# Designing a minibinder against hydrogenase maturation protease

The target is hydrogenase maturation protease from Thermoplasmata.

Target sequence: MEKIAVILMGNLLRRDDALGITLKERIRGDVDLIDGGTKALSLIEVISMYDKVIFVDAVDFGGSPGDIEVFKLENLDNEILFSTHSPDIKKMVELSRMLYERPKKAIIIGIQPHDLSYGMDLSSEVISKLDVISEKIVEILEVMV

Starting binder sequence: MDEELYQRAKKVFEELFASLMKAAGGFSDEEIERRKKEFMGEARPLLDRVRKEQDERERAARQ

In silico complex, binder last:
Amino acid sequence: MEKIAVILMGNLLRRDDALGITLKERIRGDVDLIDGGTKALSLIEVISMYDKVIFVDAVDFGGSPGDIEVFKLENLDNEILFSTHSPDIKKMVELSRMLYERPKKAIIIGIQPHDLSYGMDLSSEVISKLDVISEKIVEILEVMV
Amino acid sequence: MDEELYQRAKKVFEELFASLMKAAGGFSDEEIERRKKEFMGEARPLLDRVRKEQDERERAARQ
């Protein structure tokens, strides 16, 4: 059975940038849930334990707050979409593959933020959509798992 | 992939550090350099793993 992790990205000090980690209590499934707020160097070793990794992160792809898009790292020749963590994610996966030859597959579930300014709470626009966001993420995971 | 892999991995670690500092922002050049030294020190065990595994493969191939 392939080993799959969901990495919940987030910076709790930048409002909607905490979207991934905030969803921790809403995501259920036969996957390992990993707190992506830990040190980048630790994440490199953690993701190397998995065949497939799925990052949940705030990504500004020009949608409406709460919109979801899936981005595959395996096919990224040109990273053209802004993300607060996308450059870090790409480099962490690259290092993990160079050092451990894993993960074989990596994707980003990107959630459109409303507010990335300094602050501790999610925007009201995103809060109002958390149930829909979490349901859609669970649906995506059911296809991938 | 001996020394070339080690140097490539080291460069990617340095690029990861730069990306992390850009996201955080607001640090002086002196603080960035100090933090880079700490980060690369923490990365060293992973980089050393590349060399150790290569040496073990080379030794096993001679047996």
């Amino acid at each position: 059975m392939e080993k799959i992790a969901v990495i919940l990205m987030g910076n709790l000090l930048r409002r909607d940038d905490a979207l991934g980690i905030t969803l921790k209590e809403r995501i259920r499934g036969d996957v390992d849930l990993i707190d992506g707020g830990t040190k980048a160097l630790s994440l490199i070793e953690v993701i190397s334990m998995y065949d497939k990794v799925i990052f949940v992160d705030a990504v500004d792809f020009g949608g409406s707050p709460g919109d979801i898009e899936v981005f595959k790292l395996e096919n990224l020749d040109n990273e053209i979409l802004f993300s607060t963590h996308s450059p870090d994610i790409k480099k962490m996966v690259e290092l993990s593959r160079m050092l451990y030859e894993r993960p074989k597959k990596a994707i980003i579930i990107g959630i459109q933020p409303h507010d990335l300014s300094y602050g501790m709470d999610l925007s009201s626009e995103v809060i109002s959509k958390l149930d829909v966001i979490s349901e859609k993420i669970v649906e995506i995971l059911e296809v991938m798992v | 992939m001996d020394e070339e892999l080690y140097q490539r991995a080291k460069k990617v670690f340095e690029e990861l550090f730069a990306s992390l500092m850009k996201a955080a922002g607001g640090f002086s050049d002196e603080e960035i350099e100090r933090r880079k030294k700490e980060f690369m020190g923490e990365a060293r065990p992973l980089l050393d793993r590349v060399r150790k595994e290569q040496d073990e493969r080379e030794r096993a191939a001679r047996q």

Every structure and binding effect described here, however plausible, is computed rather than measured.

## 1. Alanine 9 to arginine

Changing the binder's alanine 9 to arginine is predicted to be very harmful. In the starting design, which is our first baseline, Ala9 sits on helix 1 and just grazes the target's Leu95 and Met98. With arginine there, no reliable bound structure emerges. A long, charged side chain probably cannot be accommodated against this hydrophobic surface, and the baseline keeps alanine.

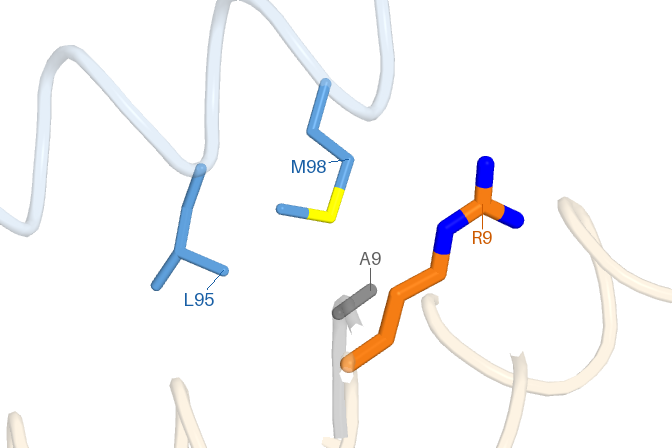
Binder position 9 beside target Leu95 and Met98, with the old alanine in gray, the new arginine in orange and the target residues in blue. The close-ups each come from a single predicted structure, whose polar contacts are dashed; the text follows the consensus of the predictions, so the two can differ.

## 2. Leucine 20 to methionine

Substituting methionine for leucine 20 is predicted to be harmless, though it brings no gain. Leu20, on helix 1, makes only glancing contact with the target's Ala40 and Asp88, whereas methionine settles against Ala40. The side chains are both hydrophobic and similar in size, which may explain the even trade. The baseline is unchanged.

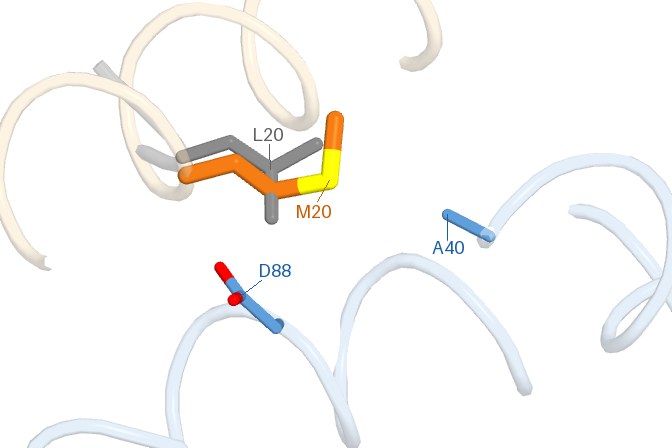
Leucine 20 to methionine, with target Ala40 and Asp88.

## 3. Glutamate 15 to arginine, glutamate 42 to isoleucine, arginine 49 to leucine

This variant changes glutamate 15 to arginine, glutamate 42 to isoleucine and arginine 49 to leucine, for a large predicted loss. In the baseline, Glu15 on helix 1 lies against the target's Lys91. On helix 2, Glu42 brushes the target's Lys39 and Leu41, and Arg49 rests on its Tyr100.

The variant cannot be placed on the target with confidence and is dropped. Arginine at 15 could repel Lys91, but with the substitutions made together we cannot blame any one of them.

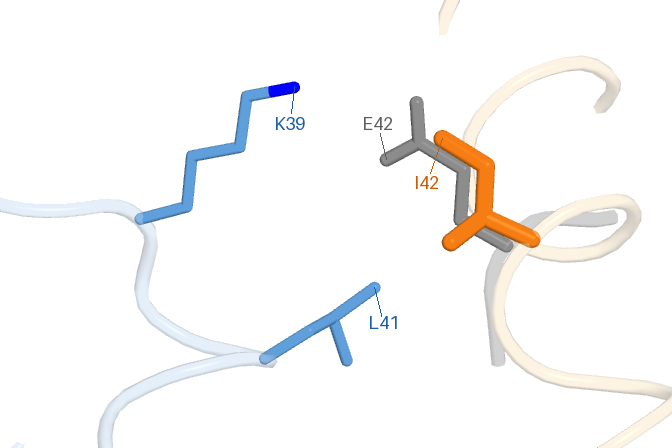
Glutamate 42 to isoleucine, with the variant laid onto the earlier design's pose beside target Lys39 and Leu41.

## 4. Glutamate 56 to alanine

Changing glutamate 56 to alanine leaves predicted binding about the same. Neither side chain at this helix 2 position has a lasting contact with the target. Elsewhere, the binder's Phe13 loses touch with the target's Leu99, at no evident cost. The baseline retains Glu56.

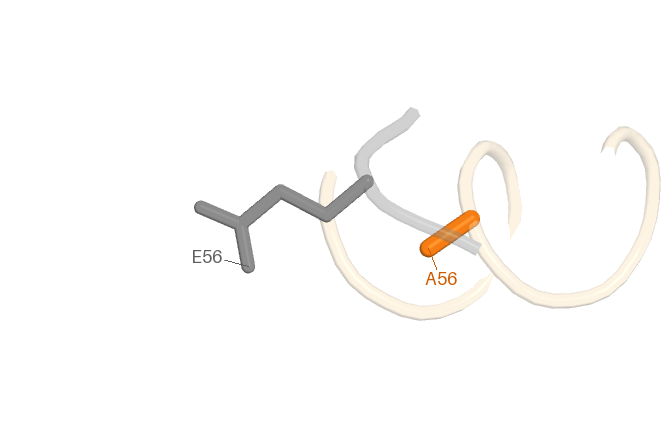
Glutamate 56 to alanine, with no target residue near enough to draw.

## 5. Phenylalanine 13 to tryptophan

A large predicted loss follows the change of phenylalanine 13 to tryptophan. Phe13 projects from helix 1 into a hydrophobic patch formed by the target's Leu41, Leu95 and Leu99. The tryptophan variant has no dependable binding arrangement. Both residues are aromatic, so the likely difficulty is shape: the larger indole ring may not fit the space among the leucines. Phenylalanine stays.

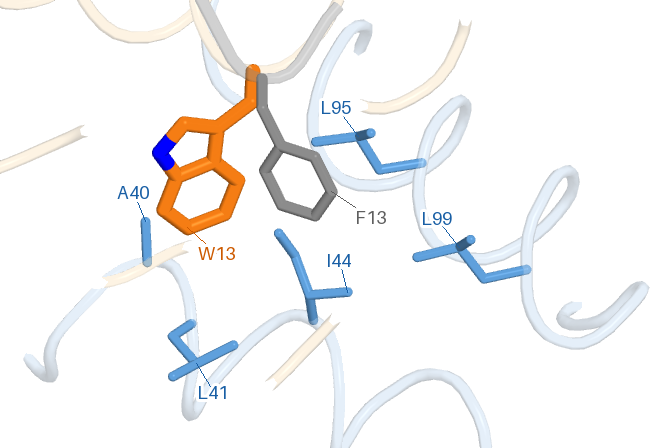
Phenylalanine 13 to tryptophan, with target Ala40, Leu41, Ile44, Leu95 and Leu99.

## 6. Leucine 16 to glutamate

Replacing leucine 16 with glutamate is predicted to be strongly harmful. Leu16, a turn along helix 1 from Phe13, nestles against the target's Asp88, Lys91 and Met92. With glutamate, the model finds no convincing complex.

A nearby lysine might seem to invite an acid. However, the substitution removes hydrophobic surface and probably buries a negative charge close to the already negative Asp88. The baseline keeps leucine.

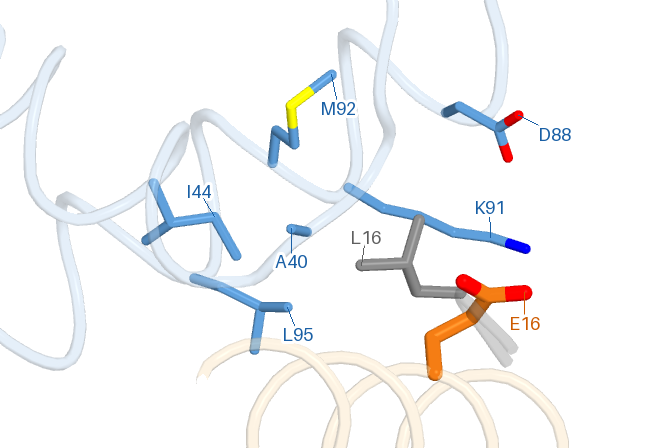
Leucine 16 to glutamate, with target Ala40, Ile44, Asp88, Lys91, Met92 and Leu95.

## 7. Alanine 9 to asparagine

Changing alanine 9 to asparagine also gives a large predicted loss. The light contact with the target's Leu95 and Met98 gives way to an uncertain placement of the whole binder, so Ala9 remains.

Asparagine is neutral and much shorter than arginine, so charge alone cannot explain both results. Each is larger and more polar than alanine, which suggests a tight, nonpolar site. A residue with little contact may still have little room to change.

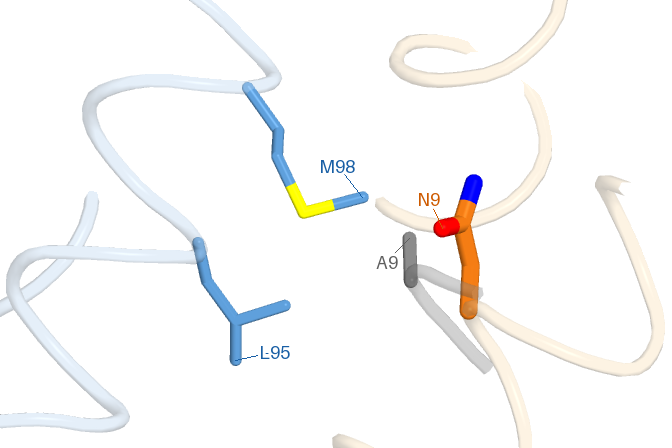
Alanine 9 to asparagine, with target Leu95 and Met98.

## 8. Glutamine 54 to tryptophan

Substituting tryptophan for glutamine 54 is predicted to be helpful. Gln54, toward the end of helix 2, has no persistent contact with the target. Tryptophan reaches across, hydrogen bonds to the backbone of the target's Leu99 and lies against its Glu101. An indole offers both a broad packing face and a hydrogen bond donor, a combination that seems to suit this edge of the site.

Other contacts shift too. The binder's Arg57 forms a salt bridge with the target's Glu101, and its Glu15 forms one with Lys91. Binder Val50 gains contact with target Tyr100 as Arg49 loses it, and binder Leu46 leaves target Leu99. The gain may reflect this wider adjustment as well as the new ring. This variant becomes the baseline.

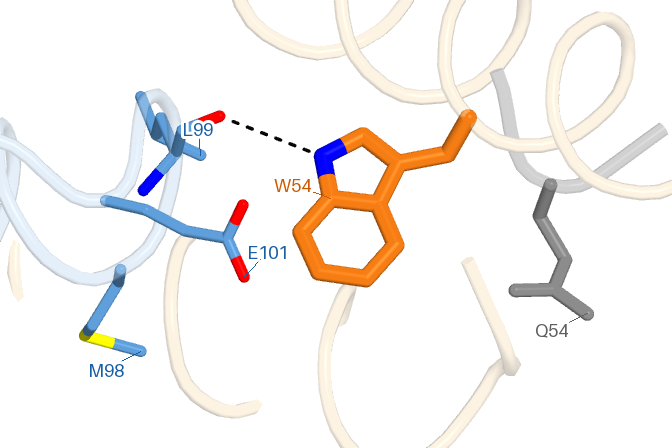
Glutamine 54 to tryptophan, with target Met98, Leu99 and Glu101.

## 9. Glutamate 56 to alanine

On the baseline carrying Trp54, changing glutamate 56 to alanine is again predicted to be harmless. Although close to the tryptophan in sequence, position 56 engages the target with neither side chain, probably because it faces away. The substitution offers no advantage and is not kept.

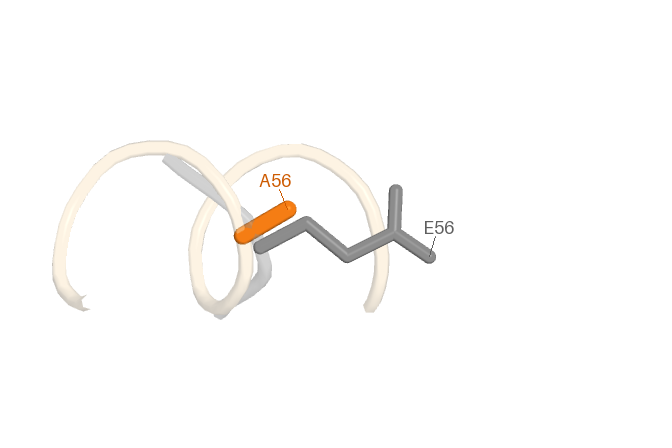
Glutamate 56 to alanine, with no target residue within drawing range.

## 10. Phenylalanine 13 to glutamate, leucine 20 to glutamate, glutamate 42 to lysine

Together, phenylalanine 13 to glutamate, leucine 20 to glutamate and glutamate 42 to lysine are predicted to be very harmful. In the baseline, Phe13 sits among the target's Leu41, Leu95 and Leu99, Leu20 now rests on its Asp88, and Glu42 skims its Lys39 and Leu41.

No trustworthy complex is found, and the variant is set aside. Each substitution is a plausible culprit: Glu13 brings charge to a hydrophobic patch, while Glu20 and Lys42 each approach a like charge on the target. Their effects cannot be separated here.

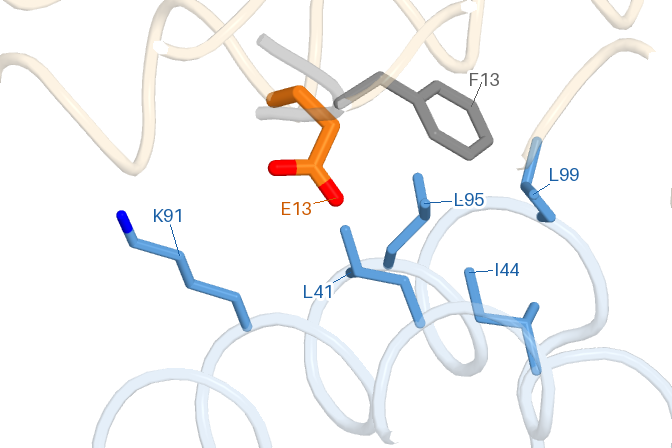
Phenylalanine 13 to glutamate, with target Leu41, Ile44, Lys91, Leu95 and Leu99.

## 11. Lysine 11 to glycine

Changing lysine 11 to glycine makes little difference to predicted binding. This helix 1 position has no sustained target contact before or after. Glycine generally destabilizes helices, but no penalty is apparent in this comparison. The baseline keeps lysine.

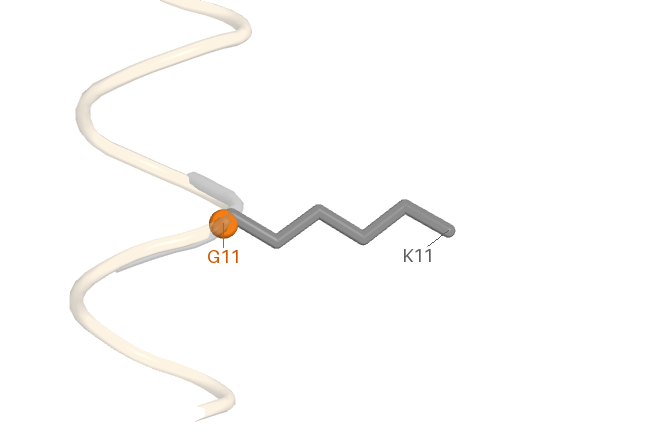
Lysine 11 to glycine, with no target residue close enough to show.

## 12. Arginine 57 to valine

The change of arginine 57 to valine produces a large predicted loss. Arg57, on helix 2, forms a salt bridge with the target's Glu101, which short, uncharged valine cannot replace. The binder's Trp54 also loses its hydrogen bond to the target's Leu99 backbone and its contact with Glu101, while binder Val50 parts from target Tyr100.

These contacts appeared together and now disappear together, suggesting that Arg57 helps hold this end of the helix against the target. Valine's weaker preference for helices may contribute. Arginine is retained.

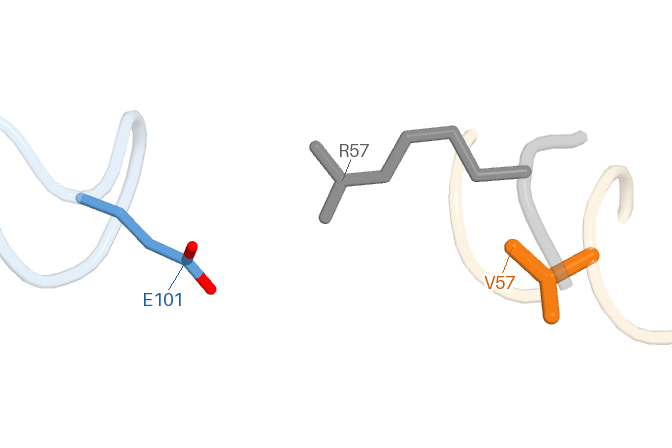
Arginine 57 to valine, with target Glu101.

## 13. Lysine 52 to alanine

Replacing lysine 52 with alanine is predicted to be harmless. Neither residue makes steady contact with the target from this part of helix 2. The binder's Ala43 picks up a contact with the target's Leu41, but without a clear benefit, so the baseline stands.

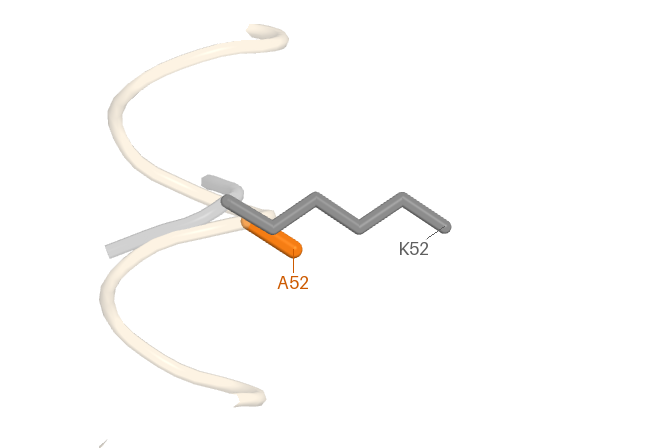
Lysine 52 to alanine, with no target residue near enough to appear.

## 14. Leucine 20 to methionine, proline 45 to valine, lysine 52 to alanine

Combining leucine 20 to methionine, proline 45 to valine and lysine 52 to alanine gives a predicted gain. Position 20 trades contact with the target's Asp88 for contact with its Ala40. Positions 45 and 52, both on helix 2, stay clear of the target. Elsewhere, binder Phe13 gains contact with target Ile44 and binder Glu42 settles onto target Leu41, while binder Trp54 loses contact with target Glu101.

Proline lacks the backbone NH needed for helical hydrogen bonding, so removing it may let helix 2 sit better. The substitutions at 20 and 52 were each neutral alone, but valine 45 is never tested separately, and the benefit could depend on the combination. All three enter the new baseline.

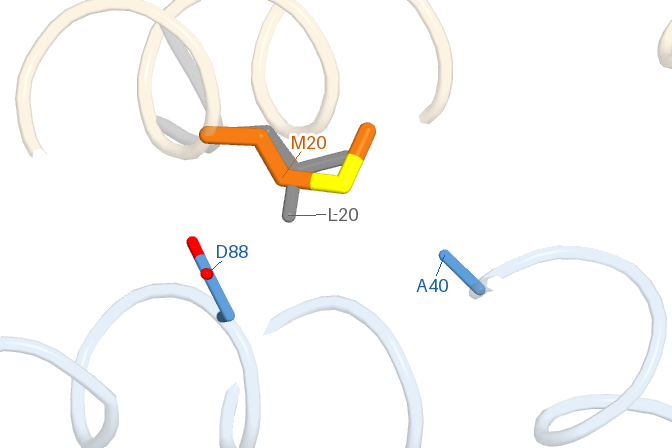
Leucine 20 to methionine, with target Ala40 and Asp88.

## 15. Valine 50 to proline

Changing valine 50 to proline is predicted to be harmful. Val50 lies against the target's Leu99 and Tyr100, and proline keeps neither contact. The binder's Leu47 also leaves target Leu99, its Trp54 loses the hydrogen bond to that residue's backbone, and its Phe13 leaves target Ile44.

New contacts, from binder Met1 to target Leu99 and from binder Trp54 to target Tyr100, do not compensate. Proline probably distorts helix 2 as well as removing a useful hydrophobic contact. The baseline keeps valine.

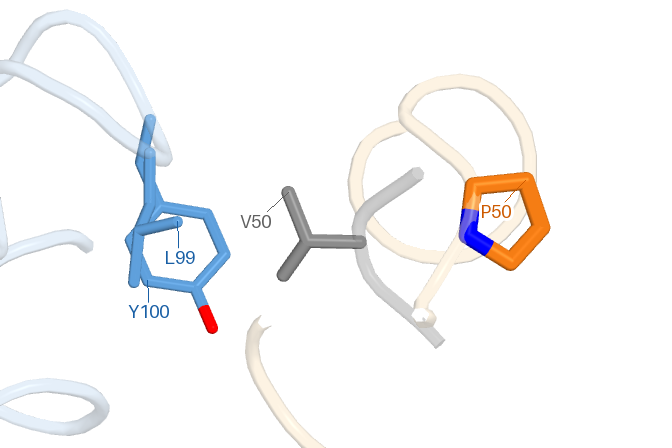
Valine 50 to proline, with target Leu99 and Tyr100.

## 16. Leucine 5 to methionine

Substituting methionine for leucine 5 has essentially no predicted effect. Near the start of helix 1, either side chain rests on the target's Met98. The site appears to accept both hydrophobic shapes, and Leu5 stays.

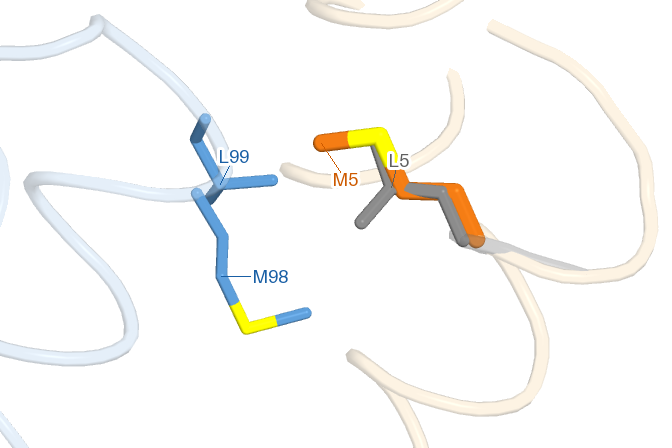
Leucine 5 to methionine, with target Met98 and Leu99.

## 17. Glutamate 38 to valine

Changing glutamate 38 to valine is predicted to be harmless. Neither residue at this helix 2 position holds a contact with the target, so the added hydrophobic surface presumably has no partner. The baseline is unchanged.

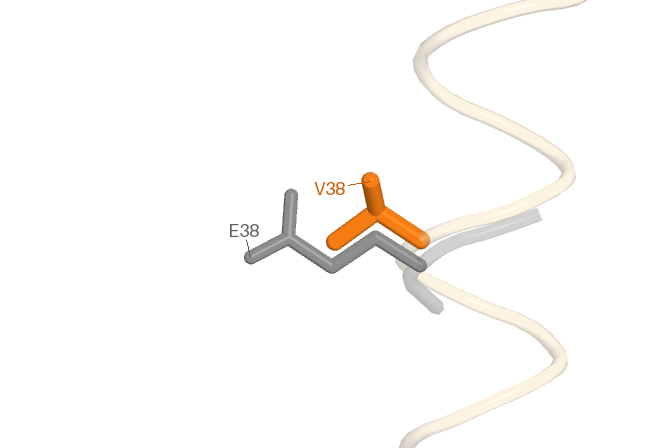
Glutamate 38 to valine, with no target residue close enough to draw.

## The final design

The best design overall is variant 14, which carries Met20, Val45, Ala52 and Trp54. It is predicted to bind far better than the starting design, and its interface is modelled with confidence.

Final binder sequence: MDEELYQRAKKVFEELFASMMKAAGGFSDEEIERRKKEFMGEARVLLDRVRAEWDERERAARQ

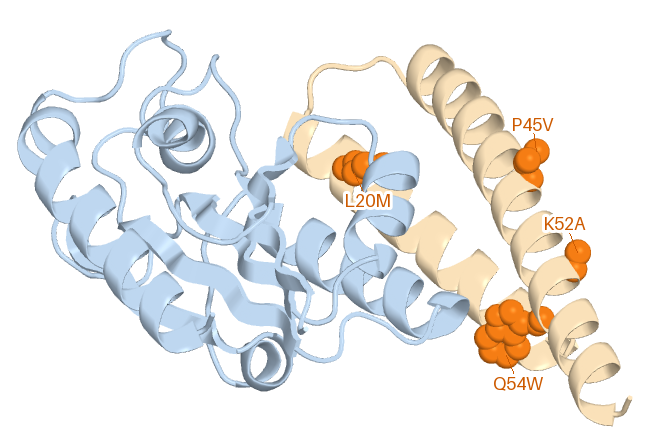
The whole final complex, with the target in pale blue, the binder in pale orange and the side chains that differ from the start as orange spheres.

## What this target wants from a binder

The predictions favor closely fitted hydrophobic side chains on helix 1. Phe13 covers the target's Leu41, Ile44, Leu95 and Leu99, and Leu16 meets its Asp88, Lys91 and Met92. Val12 adds packing against target Lys91, Glu94 and Leu95. Position 9 appears to need a small nonpolar residue, while 5 and 20 accept leucine or methionine. Polar support comes from binder Ser19, hydrogen bonded to target Asp88, and binder Glu15, beside target Lys91.

On helix 2, they favor valine at 50 against the target's Leu99 and Tyr100, and tryptophan at 54 to reach the Leu99 backbone. Arginine at 57 is worth keeping, given the large predicted cost of valine there, although its salt bridge is not among the final model's steady contacts. In that model, binder Phe39 and Glu42 meet target Leu41, Leu47 meets target Leu99, and Leu46 and Arg49 engage target Glu45, the arginine through a salt bridge.

The predictions argue against larger polar residues at binder position 9, tryptophan at 13, an acid at 16 and proline at 50. The single substitutions tried at 11, 38, 52 and 56, away from the target, are tolerated but bring no predicted gain on their own.